Designing a minibinder against RsfS

The starting design is a helical minibinder of 87 residues with no reliably predicted placement on its target, the bacterial ribosomal silencing factor RsfS. All structures and binding effects here are computed, and however plausible they look, none has been measured.

Target: MPKQEPIKGEPGSLHALVLESLDEDQAQDIVSIELIGKSSIADYMVVASGRSTRQVASMAAKMAERVKKAGYDSPRVEGLPAADWVLVDTGDVVVHLFRPEVRHFYNLERMWGFGDDAPVSKAEA

Starting design: MSEEEIAERIFERILERVKREMPELEDLFTEENIRDIREFIRYLIEGDAEGVHKILMKALKKGDYDLLHLLFYVMYRAFMEVIEEEQ

Computed backbone of the complex, before any changes:
Amino acid sequence: MPKQEPIKGEPGSLHALVLESLDEDQAQDIVSIELIGKSSIADYMVVASGRSTRQVASMAAKMAERVKKAGYDSPRVEGLPAADWVLVDTGDVVVHLFRPEVRHFYNLERMWGFGDDAPVSKAEA
Amino acid sequence: MSEEEIAERIFERILERVKREMPELEDLFTEENIRDIREFIRYLIEGDAEGVHKILMKALKKGDYDLLHLLFYVMYRAFMEVIEEEQ
Repeated sequence: MPKQEPIKGEPGSLHALVLESLDEDQAQDIVSIELIGKSSIADYMVVASGRSTRQVASMAAKMAERVKKAGYDSPRVEGLPAADWVLVDTGDVVVHLFRPEVRHFYNLERMWGFGDDAPVSKAEA
Repeated sequence: MSEEEIAERIFERILERVKREMPELEDLFTEENIRDIREFIRYLIEGDAEGVHKILMKALKKGDYDLLHLLFYVMYRAFMEVIEEEQ
């Protein structure tokens, strides 16, 4: 019954804020995987790419700032200053930010085609 | 340090973190899953992308999303350990 919606979080949620932050910063190839009811360690896992280490680092910093400004705890950010792969961990939403080369090396795009309820969304950057 | 020694160190550090930070996931460390996690780490160190994908797909086909999430965490930690070793 439910139509496949673009990946948008529930209004006012942390998940929505994370997705909006990535979209605002023009992240590439945003994928959100819903883990609610399926995982005990997080509600969502979000994967996105930046065109350069500079963009990856900037997206991570801006996301952390926006999350804090919205009244959530500051997320844990790991992977700086190298920024080839940055982890932004808010607890309920775990975000992996990649350089495209790293993401391609692990062939992650082939995974997204197998999940029954794993919506795959690519926002225009 | 040998790739086997690096892989074992990574596995031990991940297990310690899971016990401390995600104790609800300790039940995932069954004999079968431990073999898969160790194999996964070896593939990551070797740069064997097809092997990495194989293990991820095994978890996904089983519908084991807790294991899938743990494997992404393992992949991240393995990546970070390799960077730290090279510095």

Each round makes one or more swaps in the binder and is compared with the template, the best design so far.

Round 1 tries Phe72Arg in the binder's fifth helix, and it comes out behind in the prediction. A charged side chain replaces an aromatic one, but neither design has a trustworthy pose, so contacts cannot explain the loss.

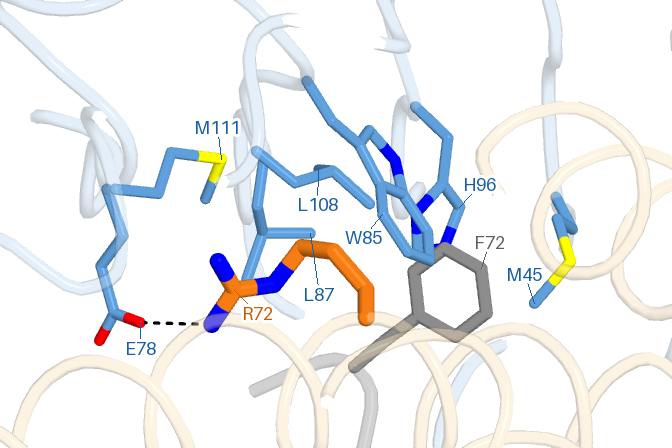
Phe72Arg, with the old side chain gray, the new one orange, and target residues including Met45, Trp85 and Met111 blue. Dashes in these pictures mark polar contacts in a single prediction; the text follows the consensus of the predictions, so the two can differ.

Round 2, Phe72Met, leaves predicted binding about the same. Methionine keeps the position hydrophobic, which may be why it is tolerated where arginine is not, though the placement remains uncertain.

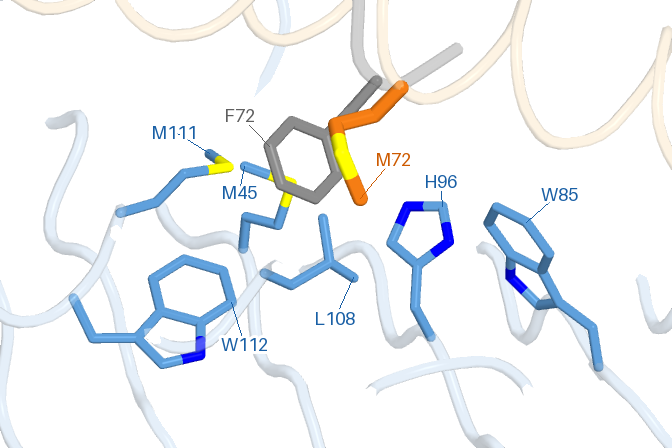
Phe72Met with target Met45, Leu108, Met111 and Trp112.

Round 3 combines Phe72Ile/Met80Phe, both in helix 5, and is inferior by the score. Both positions stay hydrophobic but change shape. With no dependable pose, the cause is unclear, and either swap could be responsible.

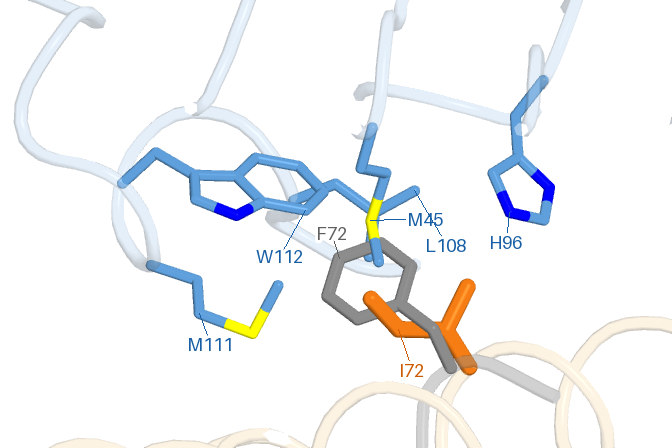
Phe72Ile with target Met45, His96 and Trp112.

In round 4, Glu24Met in helix 2 makes little difference to the prediction. Removing this charge does not settle the binder onto the target, and the starting design remains the template.

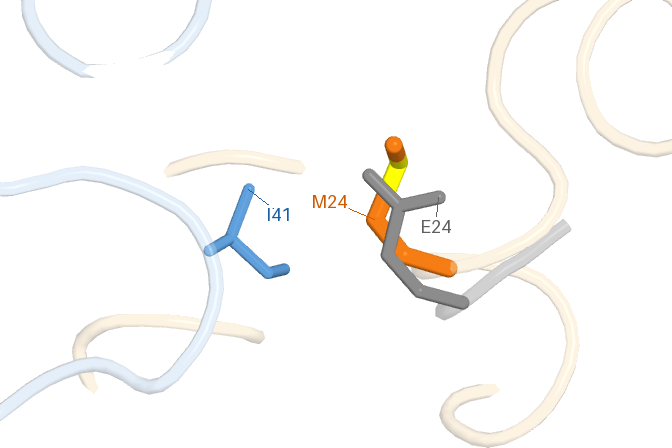
Glu24Met near target Ile41, with the old binder laid onto the new pose.

Round 5 brings Ala49Thr to helix 4, and the modelled interface improves. The binder now has a credible pose, with Thr49 resting against target Phe105. Threonine offers the ring a little more surface than alanine, though so small a contact may not explain the whole change. This design becomes the template.

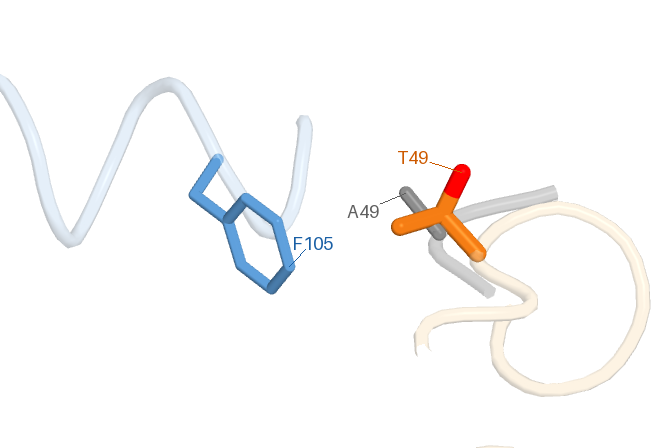
Ala49Thr beside target Phe105.

Round 6, Leu44Met/Ile83Arg, is favored by the calculation. In helix 3, Met44 lies against target Tyr106, as leucine did. In helix 5, Ile83 had no consistent partner, whereas Arg83 forms a salt bridge with target Asp84. That charge pair is a plausible source of the gain, but neither swap is tested alone. Both are carried forward.

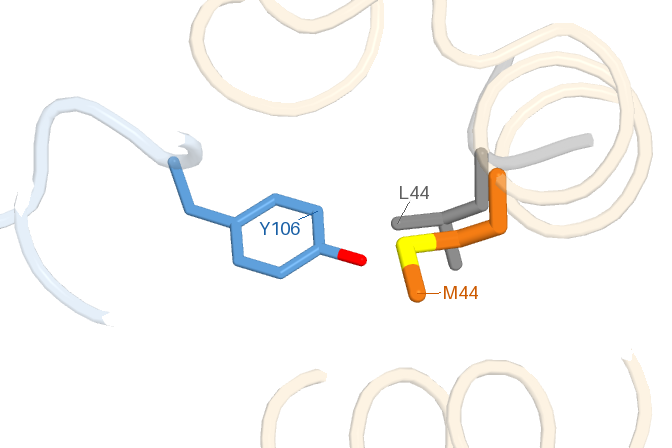
Leu44Met beside target Tyr106.

With Tyr76Phe in helix 5, round 7 comes out ahead in the prediction. Tyrosine packed against target Glu78, Trp85 and Leu87 and hydrogen-bonded to the backbone of Gly79. Phenylalanine gives up that bond, keeps the packing and extends it to Gly79 and Val86. The ring may sit more snugly on the target's strands without its hydroxyl. Phe76 joins the template.

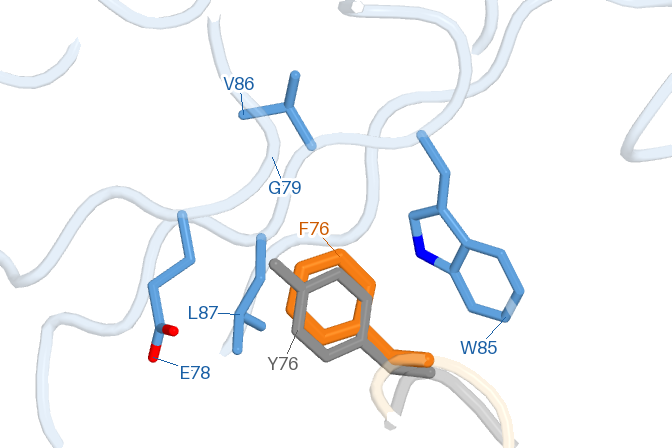
Tyr76Phe among target Glu78, Gly79, Trp85, Val86 and Leu87.

Round 8 tests Leu68Ser/Arg83Pro in helix 5, and predicted binding is weaker. Ser68 loses leucine's contact with target Met111, and Pro83 loses the salt bridge to target Asp84. Proline also tends to disrupt helices. A new salt bridge between binder Arg17 and target Glu78 evidently does not compensate, and the cost cannot be divided between the swaps.

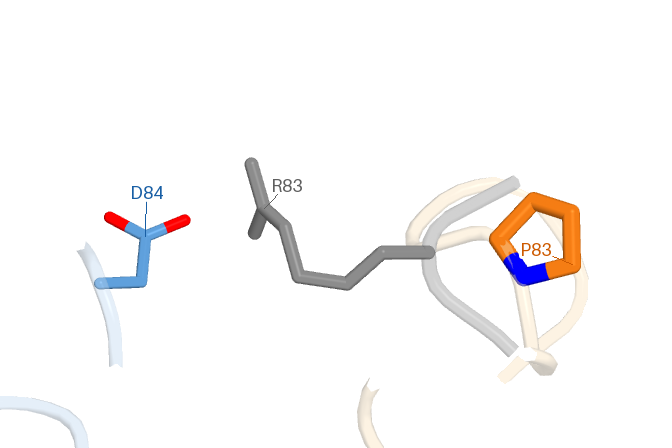
Arg83Pro beside target Asp84.

In round 9, Met75Ile in helix 5 makes the modelled interface deteriorate sharply. Methionine lay against target Trp85 and Tyr106, but with isoleucine the whole binder's placement becomes uncertain. The two are similarly hydrophobic, so shape is the likely issue: isoleucine branches close to the backbone and may not fit where a slender, flexible chain does.

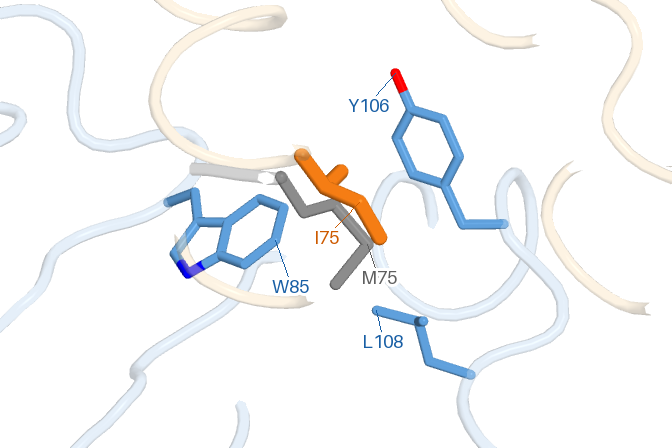
Met75Ile with target Trp85, Tyr106 and Leu108.

Round 10, Thr49Gly, is roughly level by the score. Threonine by now packs against target Phe105 and Tyr106, which glycine only grazes. Meanwhile binder Val52 meets Tyr106, and binder His53 hydrogen-bonds to the target backbone at Tyr106 and Asn107, perhaps offsetting losses here and elsewhere. Threonine thus seems dispensable in this template, although it is retained.

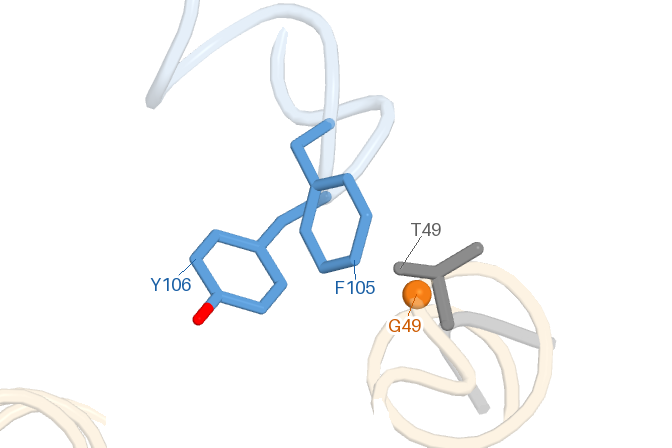
Thr49Gly beside target Phe105 and Tyr106.

Round 11 pairs Arg17Leu/Glu50Arg, in helices 1 and 4, and is disfavored by the calculation. Arg17 only brushed target Glu78, and leucine finds no regular partner. Glu50 had a salt bridge with target Arg110, which the charge reversal removes. Both swaps discard a charge complementary to the target, so either may contribute.

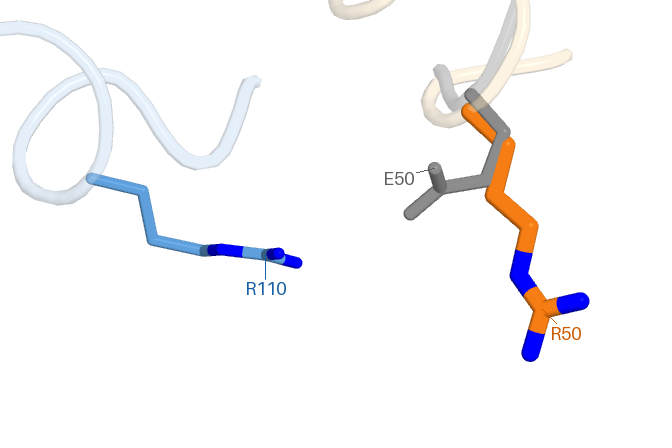
Glu50Arg near target Arg110.

Round 12 introduces His69Leu in helix 5, and predicted binding is stronger. Histidine touched target Ile41 and Val94. Leucine keeps these and also reaches Leu35, Ala42 and Met45. This patch is nonpolar, so an aliphatic side chain probably fills it better than a polar ring. The template now carries Leu69.

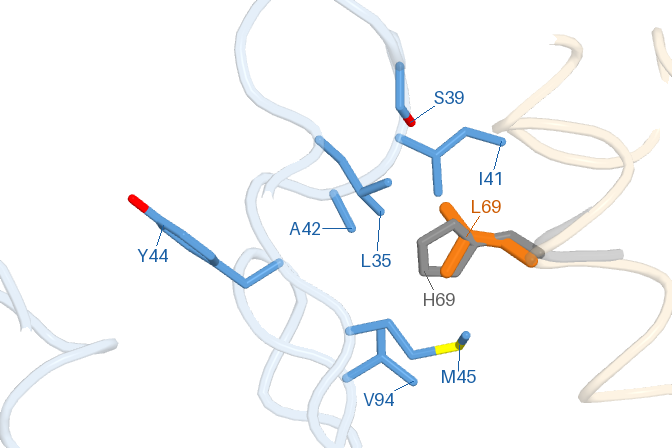
His69Leu among target Leu35, Ile41, Ala42, Met45 and Val94.

Leu69Glu, in round 13, comes out behind in the prediction. Glutamate still touches target Leu35, Ile41 and Met45 and adds a hydrogen bond to Ser39, but it loses Ala42 and Val94. The bond probably cannot repay the cost of placing a charge among hydrophobic groups.

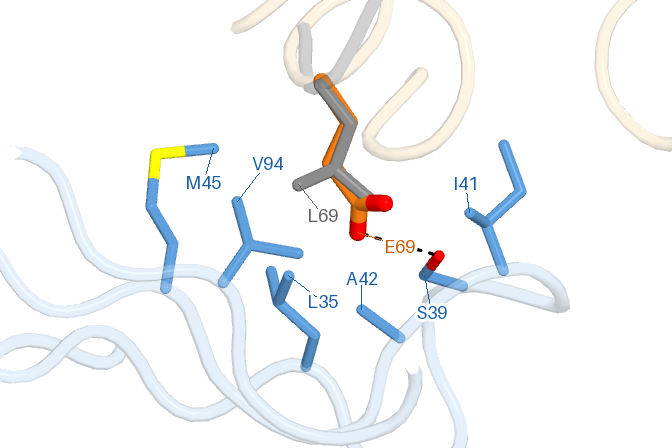
Leu69Glu with target Leu35, Ser39, Ile41 and Met45.

For round 14, Leu56Phe/Leu69Ile, the modelled interface deteriorates. In helix 4, Phe56 keeps leucine's contact with target Met111, although binder Phe72 loses its own. Ile69, like glutamate, misses target Ala42 and Val94. This suggests that position 69 needs leucine's shape as well as its hydrophobicity, but the swap at 56 could also be responsible.

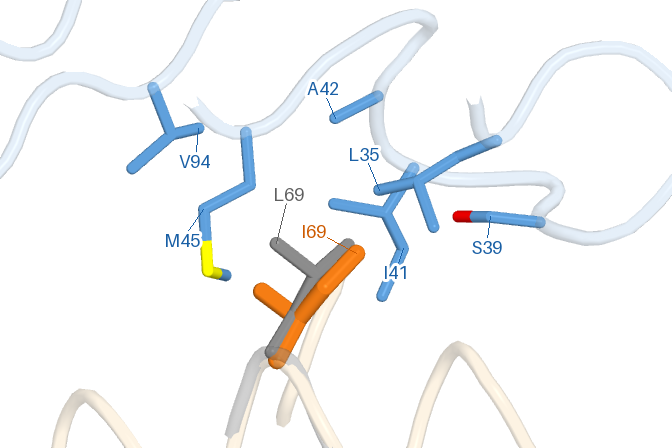
Leu69Ile with target Leu35, Ile41, Ala42, Met45 and Val94.

Round 15 tries Phe79Arg in helix 5, and predicted binding hardly changes. Phenylalanine packed against target Asp84, Trp85, Val102 and Tyr106. Arginine keeps the hydrophobic and aromatic partners and forms a salt bridge with Asp84. Its long chain apparently substitutes for the ring while its tip meets the acid. The template keeps Phe79.

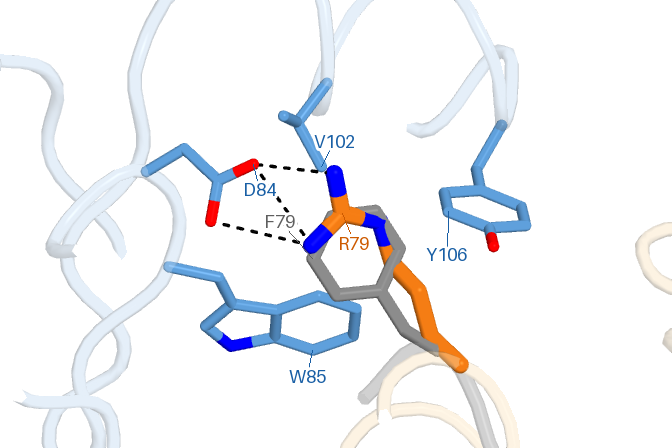
Phe79Arg with target Asp84, Trp85, Val102 and Tyr106.

Round 16, Leu56Ser, is inferior by the score. Serine still touches target Met111, but neighboring binder Met57 no longer does, and contacts shift along helix 5. A small polar side chain probably covers the methionine less well than leucine.

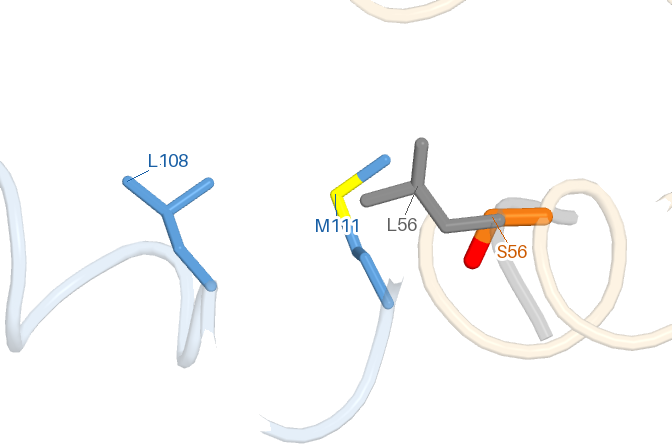
Leu56Ser with target Leu108 and Met111.

In round 17, Met75Trp is disfavored by the calculation. Tryptophan retains methionine's contacts with target Trp85 and Tyr106 and adds Leu108. However, binder Leu69 loses target Val94, and binder Glu24 loses target Ile41. The bulky ring may displace the helix, again suggesting that this site suits a slender chain.

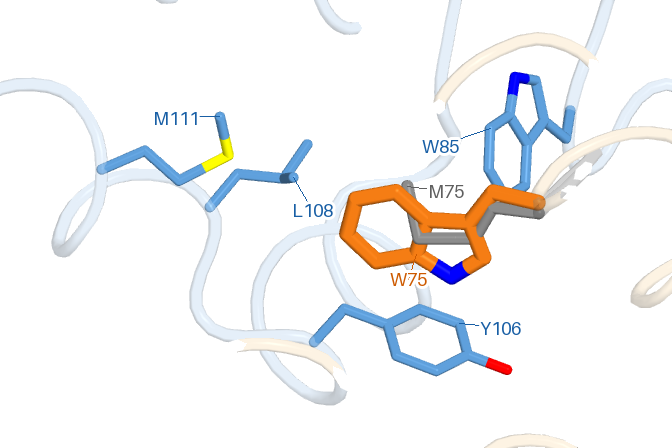
Met75Trp with target Trp85, Tyr106, Leu108 and Met111.

The best design overall is the template from round 12, carrying Leu44Met/Ala49Thr/His69Leu/Tyr76Phe/Ile83Arg. It is far superior to the start by the score, and its interface is predicted with confidence.

Final design: MSEEEIAERIFERILERVKREMPELEDLFTEENIRDIREFIRYMIEGDTEGVHKILMKALKKGDYDLLLLLFYVMFRAFMEVREEEQ

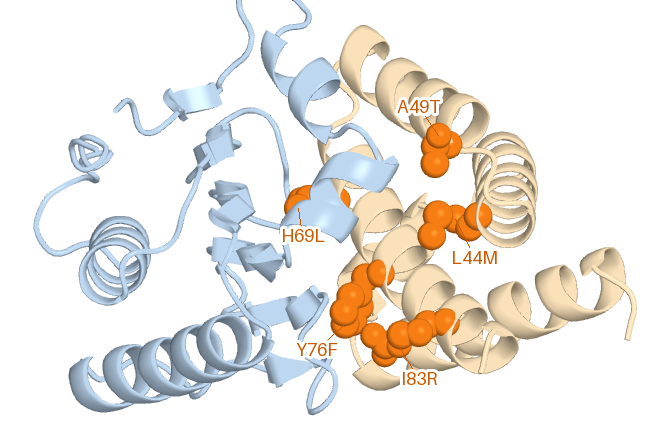
The final complex, with the target pale blue, the binder pale orange and side chains that differ from the start as orange spheres.

Against RsfS, the predictions favor a hydrophobic binder face centered on helix 5. Leucine at 69 fills the target patch around Ile41, Met45 and Val94. Phenylalanine at 72 meets target Met45, Leu108, Met111 and Trp112. Flexible methionine at 75 and phenylalanine at 76 lie against target Trp85, while position 79 accepts phenylalanine or arginine. From helix 4, leucine at 56 helps cover target Met111, and position 49, beside target Phe105, tolerates threonine or glycine.

Around this core, the modelled interface uses complementary polar groups. Binder Arg83 pairs with target Asp84, binder Arg17 and Arg77 with target Glu78, and binder Glu21 with target Arg76, while binder Asp66 hydrogen-bonds to target Ser39 and Ser40. These pairings are not tested individually.

The predictions argue against histidine or glutamate at 69, serine at 56, tyrosine at 76, and isoleucine or tryptophan at 75. Arginine at 72 is also disfavored, though without a reliable pose, and the evidence against proline at 83 or charge reversal at 50 comes only from paired swaps. In the core, the calculation tends to favor a well-fitting nonpolar side chain over extra bulk or an added hydrogen bond.